# Side chains at the interface of a minibinder and uroporphyrin-III C-methyltransferase

The target is a bacterial protein annotated as uroporphyrin-III C-methyltransferase. The site lies mainly on two of its helices, one presenting methionines and arginines, the other tyrosines and a cysteine just before the C-terminal tail.

Target sequence: MKIRLKRAYDAPQDDDGFRILVDRLWPRGVARDSARIDLWLKEIAPGDELRKWFAHEPAKWTEFRDRYFQELGDNPDAVGQLMMHVRRGLVTLVYGAKDREHNNAVALKEYLEKYLYCQMDN

Starting binder, 70 residues: QSFSIPELERLIKRTKRMVRRAERRVEAIEAAGAAAGSSEELEAVIQLLYYLEDLYDLKQRYKKRKEEQQ

Structure prediction before any mutation:
Amino acid sequence: MKIRLKRAYDAPQDDDGFRILVDRLWPRGVARDSARIDLWLKEIAPGDELRKWFAHEPAKWTEFRDRYFQELGDNPDAVGQLMMHVRRGLVTLVYGAKDREHNNAVALKEYLEKYLYCQMDN
Amino acid sequence: QSFSIPELERLIKRTKRMVRRAERRVEAIEAAGAAAGSSEELEAVIQLLYYLEDLYDLKQRYKKRKEEQQ
């Protein structure tokens, strides 16, 4: 089970595996036919109020991540759908944000990986 | 409210058994050829995630109690 991250504006690669867009909105200027998005799971994106409050401000990163984790904990259907794909093979989480280190996809990957590694102790 | 180290060890062992049981259920559904996103697969994965969350929380409490012994 492996999770990768890629900006929607980077070229899709054949070895990206299953490509899931995790933004609420489709990225501006990305044609649907060329994006190779296998699933647009907008239900997993941060809520609009959290997204607007964060506004890509790195100083807010720790609070954004904690609040987004709470939203994910309250959204088992979306998390479960994503996990079904992760269990079957490589998943690339696709995101639009310019900041590659402080974005919703980074937080989402962190959320999922801590639980995945608990499985491996068996 | 805090559990003792032996209590946490017992809870972790019990929760690991539940995780393994839930994992086998998901694997059986996947092996039977269920389409990705089926309601049966989704329900089984959600149950697995609940046990994994419990296990993660218990392991964090265990680490904290071990650190407090120093």

The binder's first helix meets target Arg87 and Gln119, a connecting loop lies by Arg88, and the second helix runs from target Met84 to Cys118. All structures and outcomes here come from computation, and none has been measured by experiment.

## The loop and the methionine patch

Trial 1 makes Ala36Ile and Tyr50Phe, and the predicted outcome for engagement of the target is an improvement. Binder Ala36 reaches only target Arg88, whereas isoleucine also covers Met84 and His85. Binder Tyr50 grazes target Pro76, while phenylalanine, lacking the hydroxyl, settles against it. Either substitution could help by burying nonpolar surface, and both are carried forward.

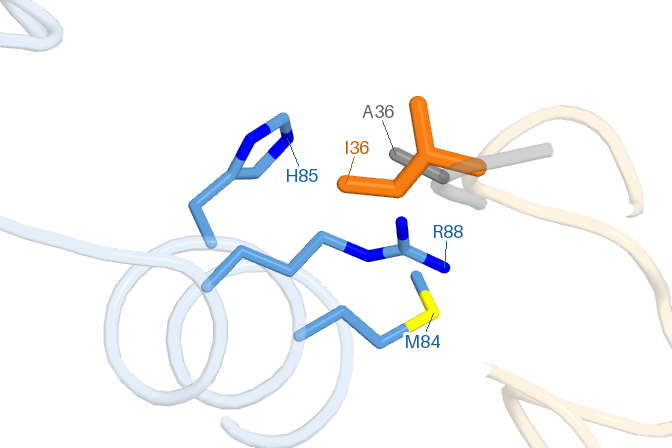
Ala36Ile beside target Met84, His85 and Arg88, with the old side chain gray, the new one orange and the target's residues blue. Only one of the repeated predictions is pictured each time, with dashes for its possible hydrogen bonds; the description keeps to bonds found in a majority of the models.

Trial 2 combines Glu23Leu and Val26Trp, and the predicted affinity trails that of the best design so far. Tryptophan extends valine's contact with target Arg87 to Met83 and Met84, but leucine cannot keep Glu23's hydrogen bond to target Gln119. That loss, or the ring's bulk, may outweigh the added surface.

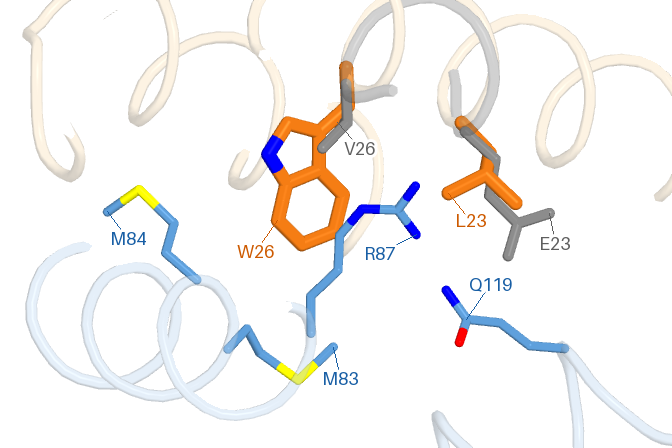
Val26Trp and Glu23Leu with target Met83, Met84, Arg87 and Gln119.

## The arginines and the flanks of the second helix

If you make Glu41Arg and Tyr56His, as in trial 3, predicted binding drops sharply. The variant cannot be placed reliably on the target, so any explanation rests on the old contacts. Binder Glu41 lies against target Met84 and forms a salt bridge with Arg88, which arginine would probably repel. Histidine also shrinks the ring covering target Lys114, Tyr115 and Cys118.

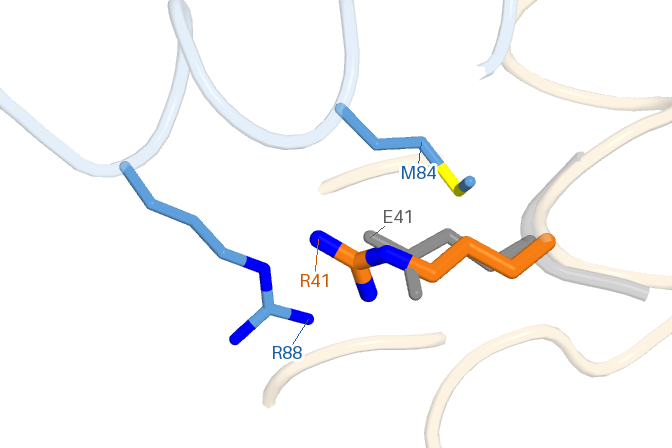
Glu41Arg overlaid on the earlier pose, near target Met84 and Arg88.

For Glu30Gly with Glu41Met in trial 4, the computed outcome is a large loss, with no dependable binding mode. These binder glutamates pair with target Arg87 and Arg88 respectively, and neither replacement carries a charge. Glycine may also loosen the first helix.

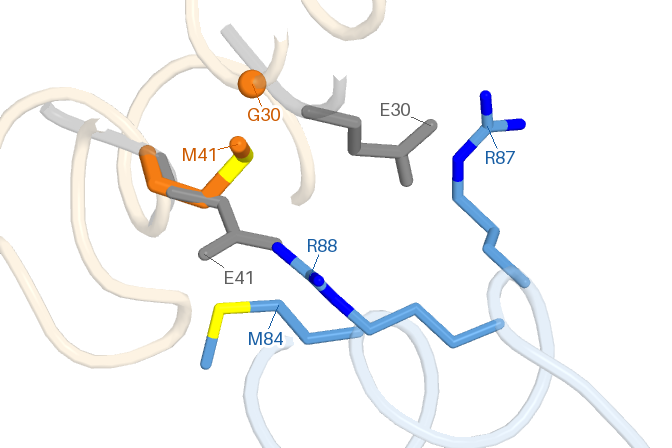
Glu41Met and Glu30Gly on the earlier pose, with target Met84, Arg87 and Arg88.

Trial 5 pairs Leu48Lys with Lys59Leu, and expected affinity falls far short of the best design so far. No convincing complex emerges. Binder Leu48 skims target Arg87, so lysine would bring like charges together. Leucine at 59 forfeits Lys59's hydrogen bonding to the target backbone at Cys118 and Asp121.

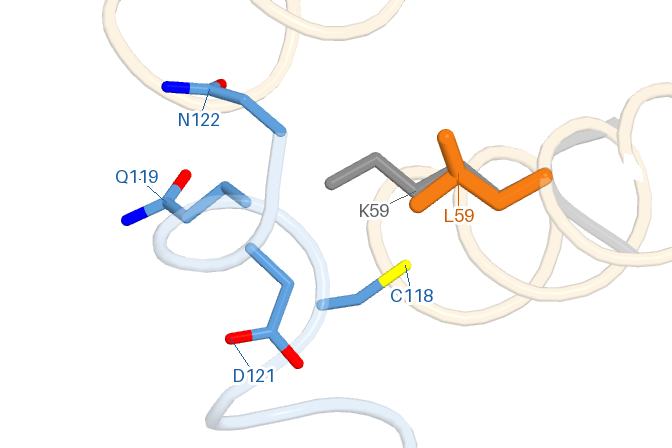
Lys59Leu superimposed on the earlier pose, beside target Cys118, Gln119, Asp121 and Asn122.

With Leu42Asn and Val45Lys in trial 6, modelled binding goes down steeply and the binder's position becomes uncertain. Both original residues sit over target Gly80 and Met84, with Leu42 also reaching Gln81 and Val45 reaching Met83. Burying an amide and a charge on this largely nonpolar patch is likely to be costly.

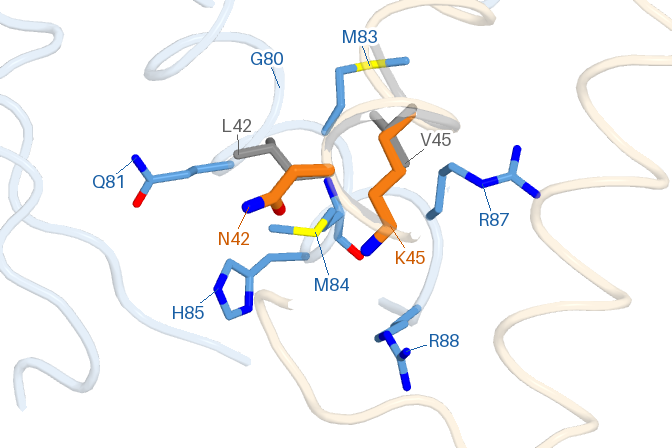
Val45Lys and Leu42Asn on the earlier pose, facing target Gly80, Met83, Met84 and their neighbors.

Trial 7 introduces Glu23Asp and Ala34Glu, and the predicted outcome is essentially no change. Binder Asp23 keeps the hydrogen bond to target Gln119 and adds a salt bridge with Arg87, while position 34 still only brushes Arg88. Lost contacts from binder Glu53 and Lys59 may offset the new bridge. Neither substitution is kept.

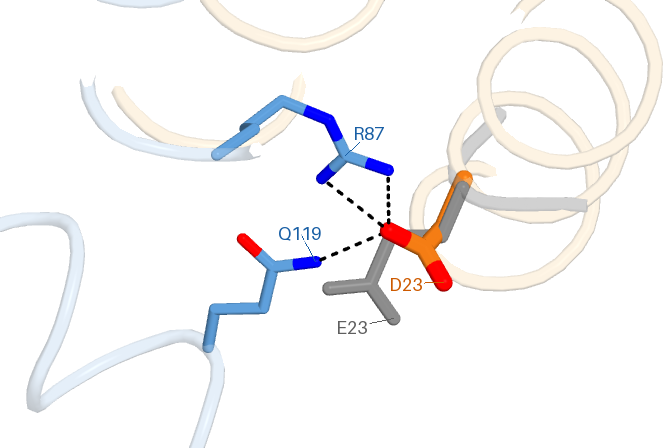
Glu23Asp with target Arg87 and Gln119.

## The face around Tyr115 and Cys118

Trial 8 brings Glu27Tyr, Glu30Ala, Tyr56His and Lys59Phe, and the computed affinity lags far behind the best design so far, without a trustworthy pose. Binder Glu27 hardly meets the target, but the other substitutions remove the bridge to target Arg87, shrink the ring over Tyr115 and eliminate hydrogen bonds near Cys118. Their shares cannot be separated.

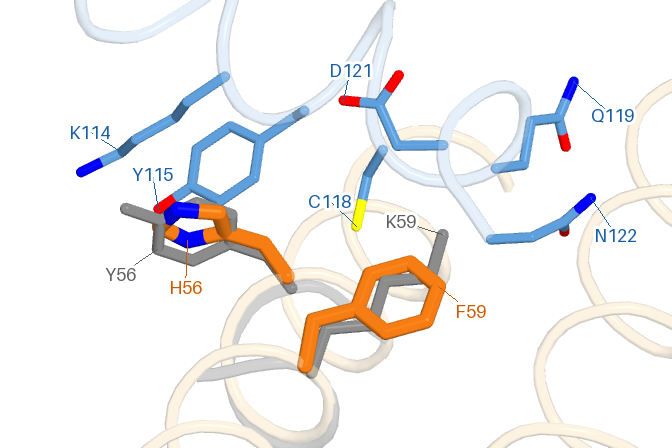
Lys59Phe and Tyr56His laid over the earlier pose, near target Lys114, Tyr115, Cys118 and Asp121.

If you make Lys16Gln, Leu42Phe, Leu55Phe and Tyr56Ile, as in trial 9, predicted binding falls heavily and no arrangement is credible. Binder Lys16 only skirts target Asn122. Phenylalanines might crowd the places where leucines meet target Gly80 and Cys118, while isoleucine gives up Tyr56's flat aromatic face.

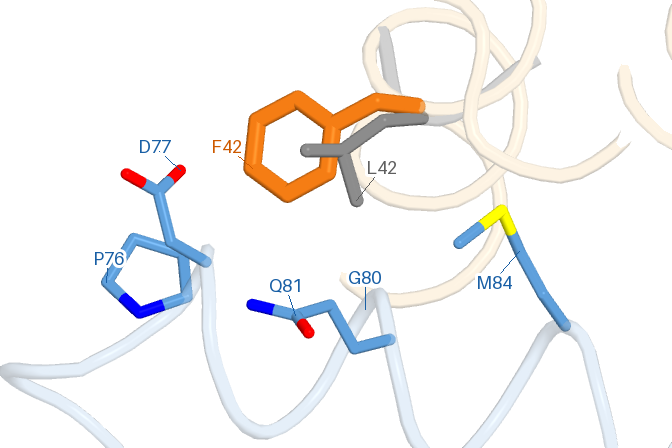
Leu42Phe on the earlier pose, with target Pro76, Asp77, Gly80, Gln81 and Met84.

The modelled outcome of Val26Glu and Leu52Ser in trial 10 is a large loss, leaving the complex unresolved. Binder Val26 rests against target Arg87, and Leu52 lightly touches Met83, Tyr115 and Gln119. Glutamate might seem a good partner for arginine, but both substitutions strip away nonpolar surface that may support the interface or the binder's own fold.

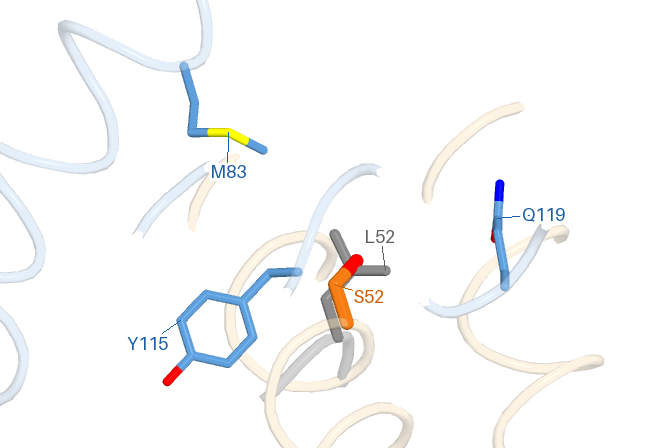
Leu52Ser overlaid on the earlier pose, by target Met83, Tyr115 and Gln119.

Trial 11 tests Tyr56Glu alone, and predicted affinity sits far below that of the best design so far, with no reliable placement. Glutamate could in principle pair with target Lys114, but it cannot cover that residue, Tyr115 and Cys118 as tyrosine does. A broad ring seems to matter here, consistent with the variants containing histidine or isoleucine.

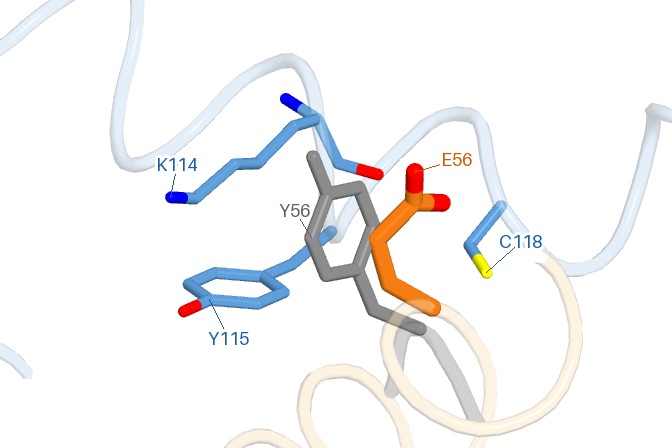
Tyr56Glu on the earlier pose, against target Lys114, Tyr115 and Cys118.

## Around Pro76, Arg87 and Tyr111

With Ile46Val in trial 12, computed binding stays about level. The shorter side chain gives up target Asp77 but holds on to Pro76, suggesting that the extra reach adds little. The best design so far retains isoleucine.

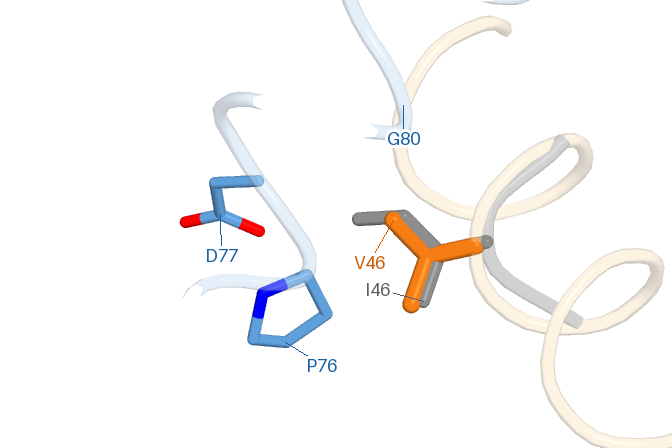
Ile46Val beside target Pro76, Asp77 and Gly80.

For Glu23Asn in trial 13, the predicted outcome is no real change. The binder's hydrogen bond moves from target Gln119 to Arg87, and other contacts shift in both directions. Position 23 apparently needs no negative charge, but the substitution is not adopted here.

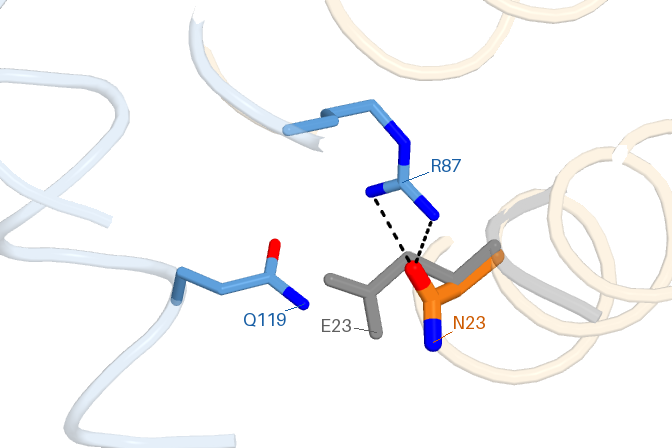
Glu23Asn with target Arg87 and Gln119.

Trial 14 makes Glu30Phe, and expected affinity trails the best design so far by a wide margin, with no clear docking position. An aromatic ring can stack on arginine, yet here it seems no substitute for the salt bridge to target Arg87. This lone substitution shows how sensitive position 30 is.

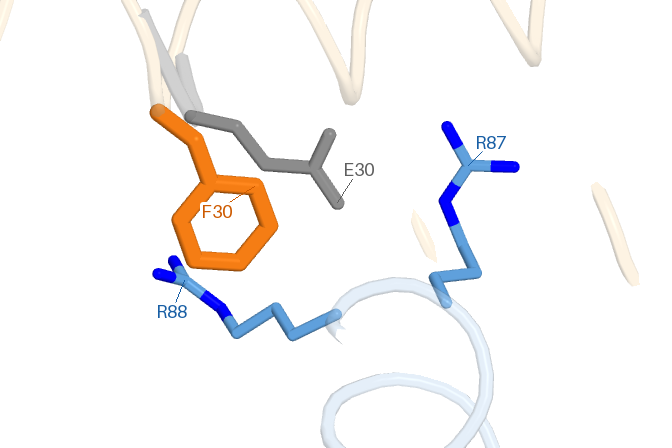
Glu30Phe superimposed on the earlier pose, near target Arg87 and Arg88.

If you make Glu53Ile, as in trial 15, predicted binding goes up. Glutamate hydrogen-bonds to target Tyr111 and lies against Tyr115, and isoleucine keeps only the latter contact. Binder Leu48 now meets target Met83, although Glu23 loses its bond to Gln119. A nonpolar neighbor probably suits the Tyr115 ring better than a partly buried charge. Ile53 is carried forward.

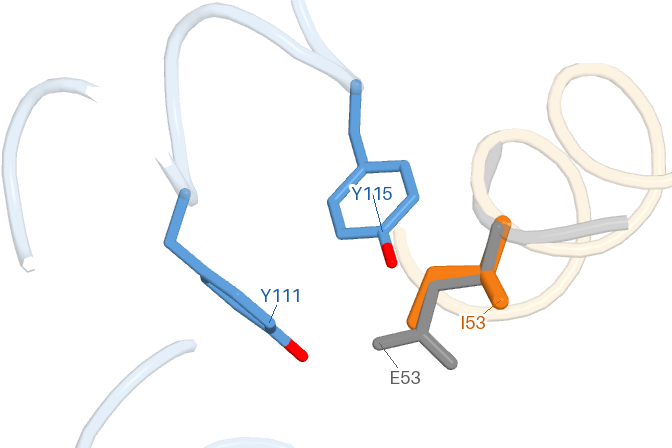
Glu53Ile beside target Tyr111 and Tyr115.

## Along both binder helices

Trial 16 combines Glu23Asn, Glu27Ala, Ala35Pro and Ile46Val, and the computed outcome is an improvement. Binder Glu23, by now bridged to target Arg87, becomes an asparagine that hydrogen-bonds to both Arg87 and Gln119. Position 27 stays marginal, Pro35 has no consistent target contact, and Val46 keeps Pro76. Binder Leu42, Leu49 and Leu52 pick up target Asp77, Pro76 and Tyr115 respectively.

Proline may stiffen the loop, but no single substitution can take the credit, and Glu23Asn and Ile46Val are each neutral alone in the earlier design. All four are kept.

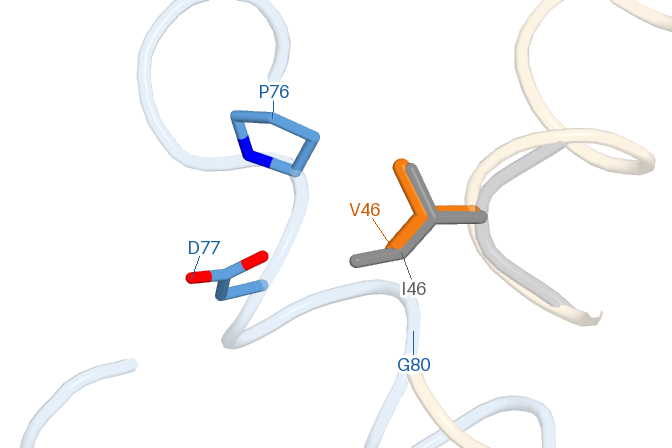
Ile46Val with target Pro76, Asp77 and Gly80.

With Ala27Leu and Leu52Ile in trial 17, predicted affinity is far below that of the best design so far. Leu27 merely brushes target Arg87, and Ile52 retains Tyr115 and Gln119. Elsewhere, some contacts form while binder Asn23 loses its bond to target Gln119 and Ile36 leaves Met84. Isoleucine's branching near the backbone may shift the fit, but the contacts do not explain so large a drop.

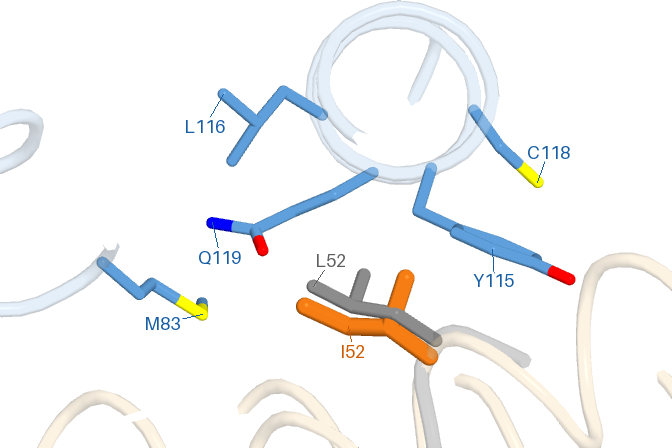
Leu52Ile among target Met83, Tyr115, Leu116, Cys118 and Gln119.

If you make Val26Asp, Glu30Asp, Glu41Ile and Lys59Asp, as in trial 18, modelled binding plunges and no pose is dependable. Beside target Arg87, a nonpolar contact becomes charged and the bridging acid gets shorter. Ile41 cannot pair with target Arg88, and Asp59 cannot replace lysine's hydrogen bond to the Cys118 backbone. Any of these could contribute.

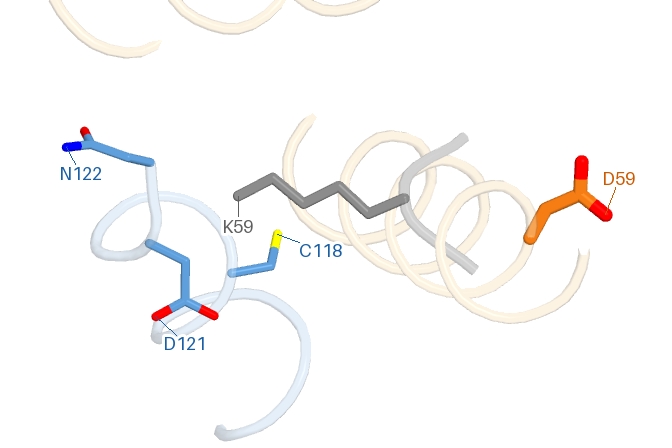
Lys59Asp on the earlier pose, near target Cys118, Asp121 and Asn122.

The predicted outcome of Val19Phe and Ile53Phe in trial 19 is a large loss. Phe19 makes fuller contact with target Gln119, and Phe53 stays against Tyr115. However, binder Asn23 loses its hydrogen bond to Gln119 and Leu42 parts from target Asp77. The larger rings may nudge the helices out of position.

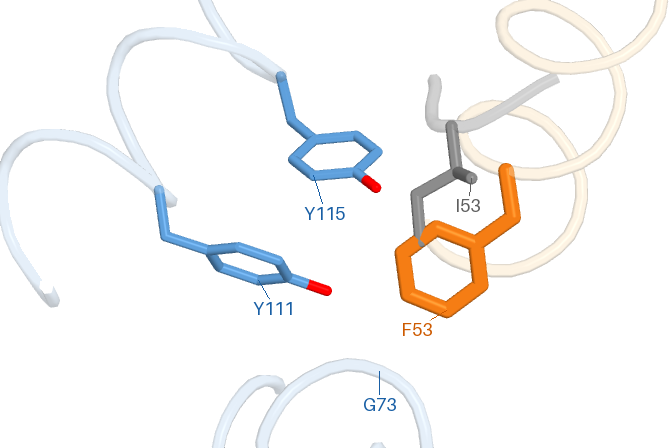
Ile53Phe with target Gly73, Tyr111 and Tyr115.

## What the target wants from a binder

The best design overall comes from trial 16 and carries Glu23Asn, Glu27Ala, Ala35Pro, Ala36Ile, Ile46Val, Tyr50Phe and Glu53Ile. Its interface is modelled with confidence, and it is predicted to bind far better than the start.

Final sequence: QSFSIPELERLIKRTKRMVRRANRRVAAIEAAGAPIGSSEELEAVVQLLFYLIDLYDLKQRYKKRKEEQQ

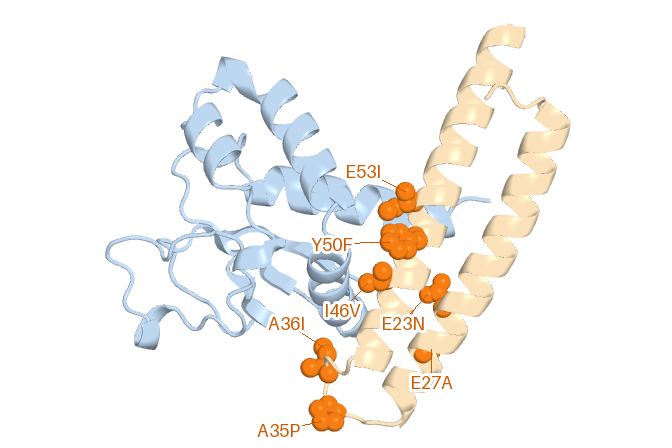
The final complex, with the target pale blue, the binder pale orange and side chains that differ from the start as orange spheres.

The predictions favor a nonpolar strip along the target's helices. Binder Ile36, Leu42, Val45, Leu48 and Leu49 cover the patch around target Gly80, Met83 and Met84, while Phe50 and either valine or isoleucine at 46 meet Pro76. Binder Leu52, Ile53, Leu55 and Tyr56 cover the face around target Tyr115 and Cys118. Single substitutions support isoleucine at 53 and tyrosine at 56 over glutamate at either.

Around that strip, the predictions favor well-placed polar partners: binder Glu30 for target Arg87, Glu41 for Arg88 and Lys59 for the Cys118 backbone, although 41 and 59 are only changed alongside other positions. Position 23 accepts glutamate, aspartate or asparagine.

They argue against removing those salt bridges, placing positive charges near the target's arginines, or making the strip and Val26 polar. Bulk calls for caution too, since every combination with a new large ring at 19, 26, 42, 53 or 55 is predicted to bind worse, even where the ring adds contact.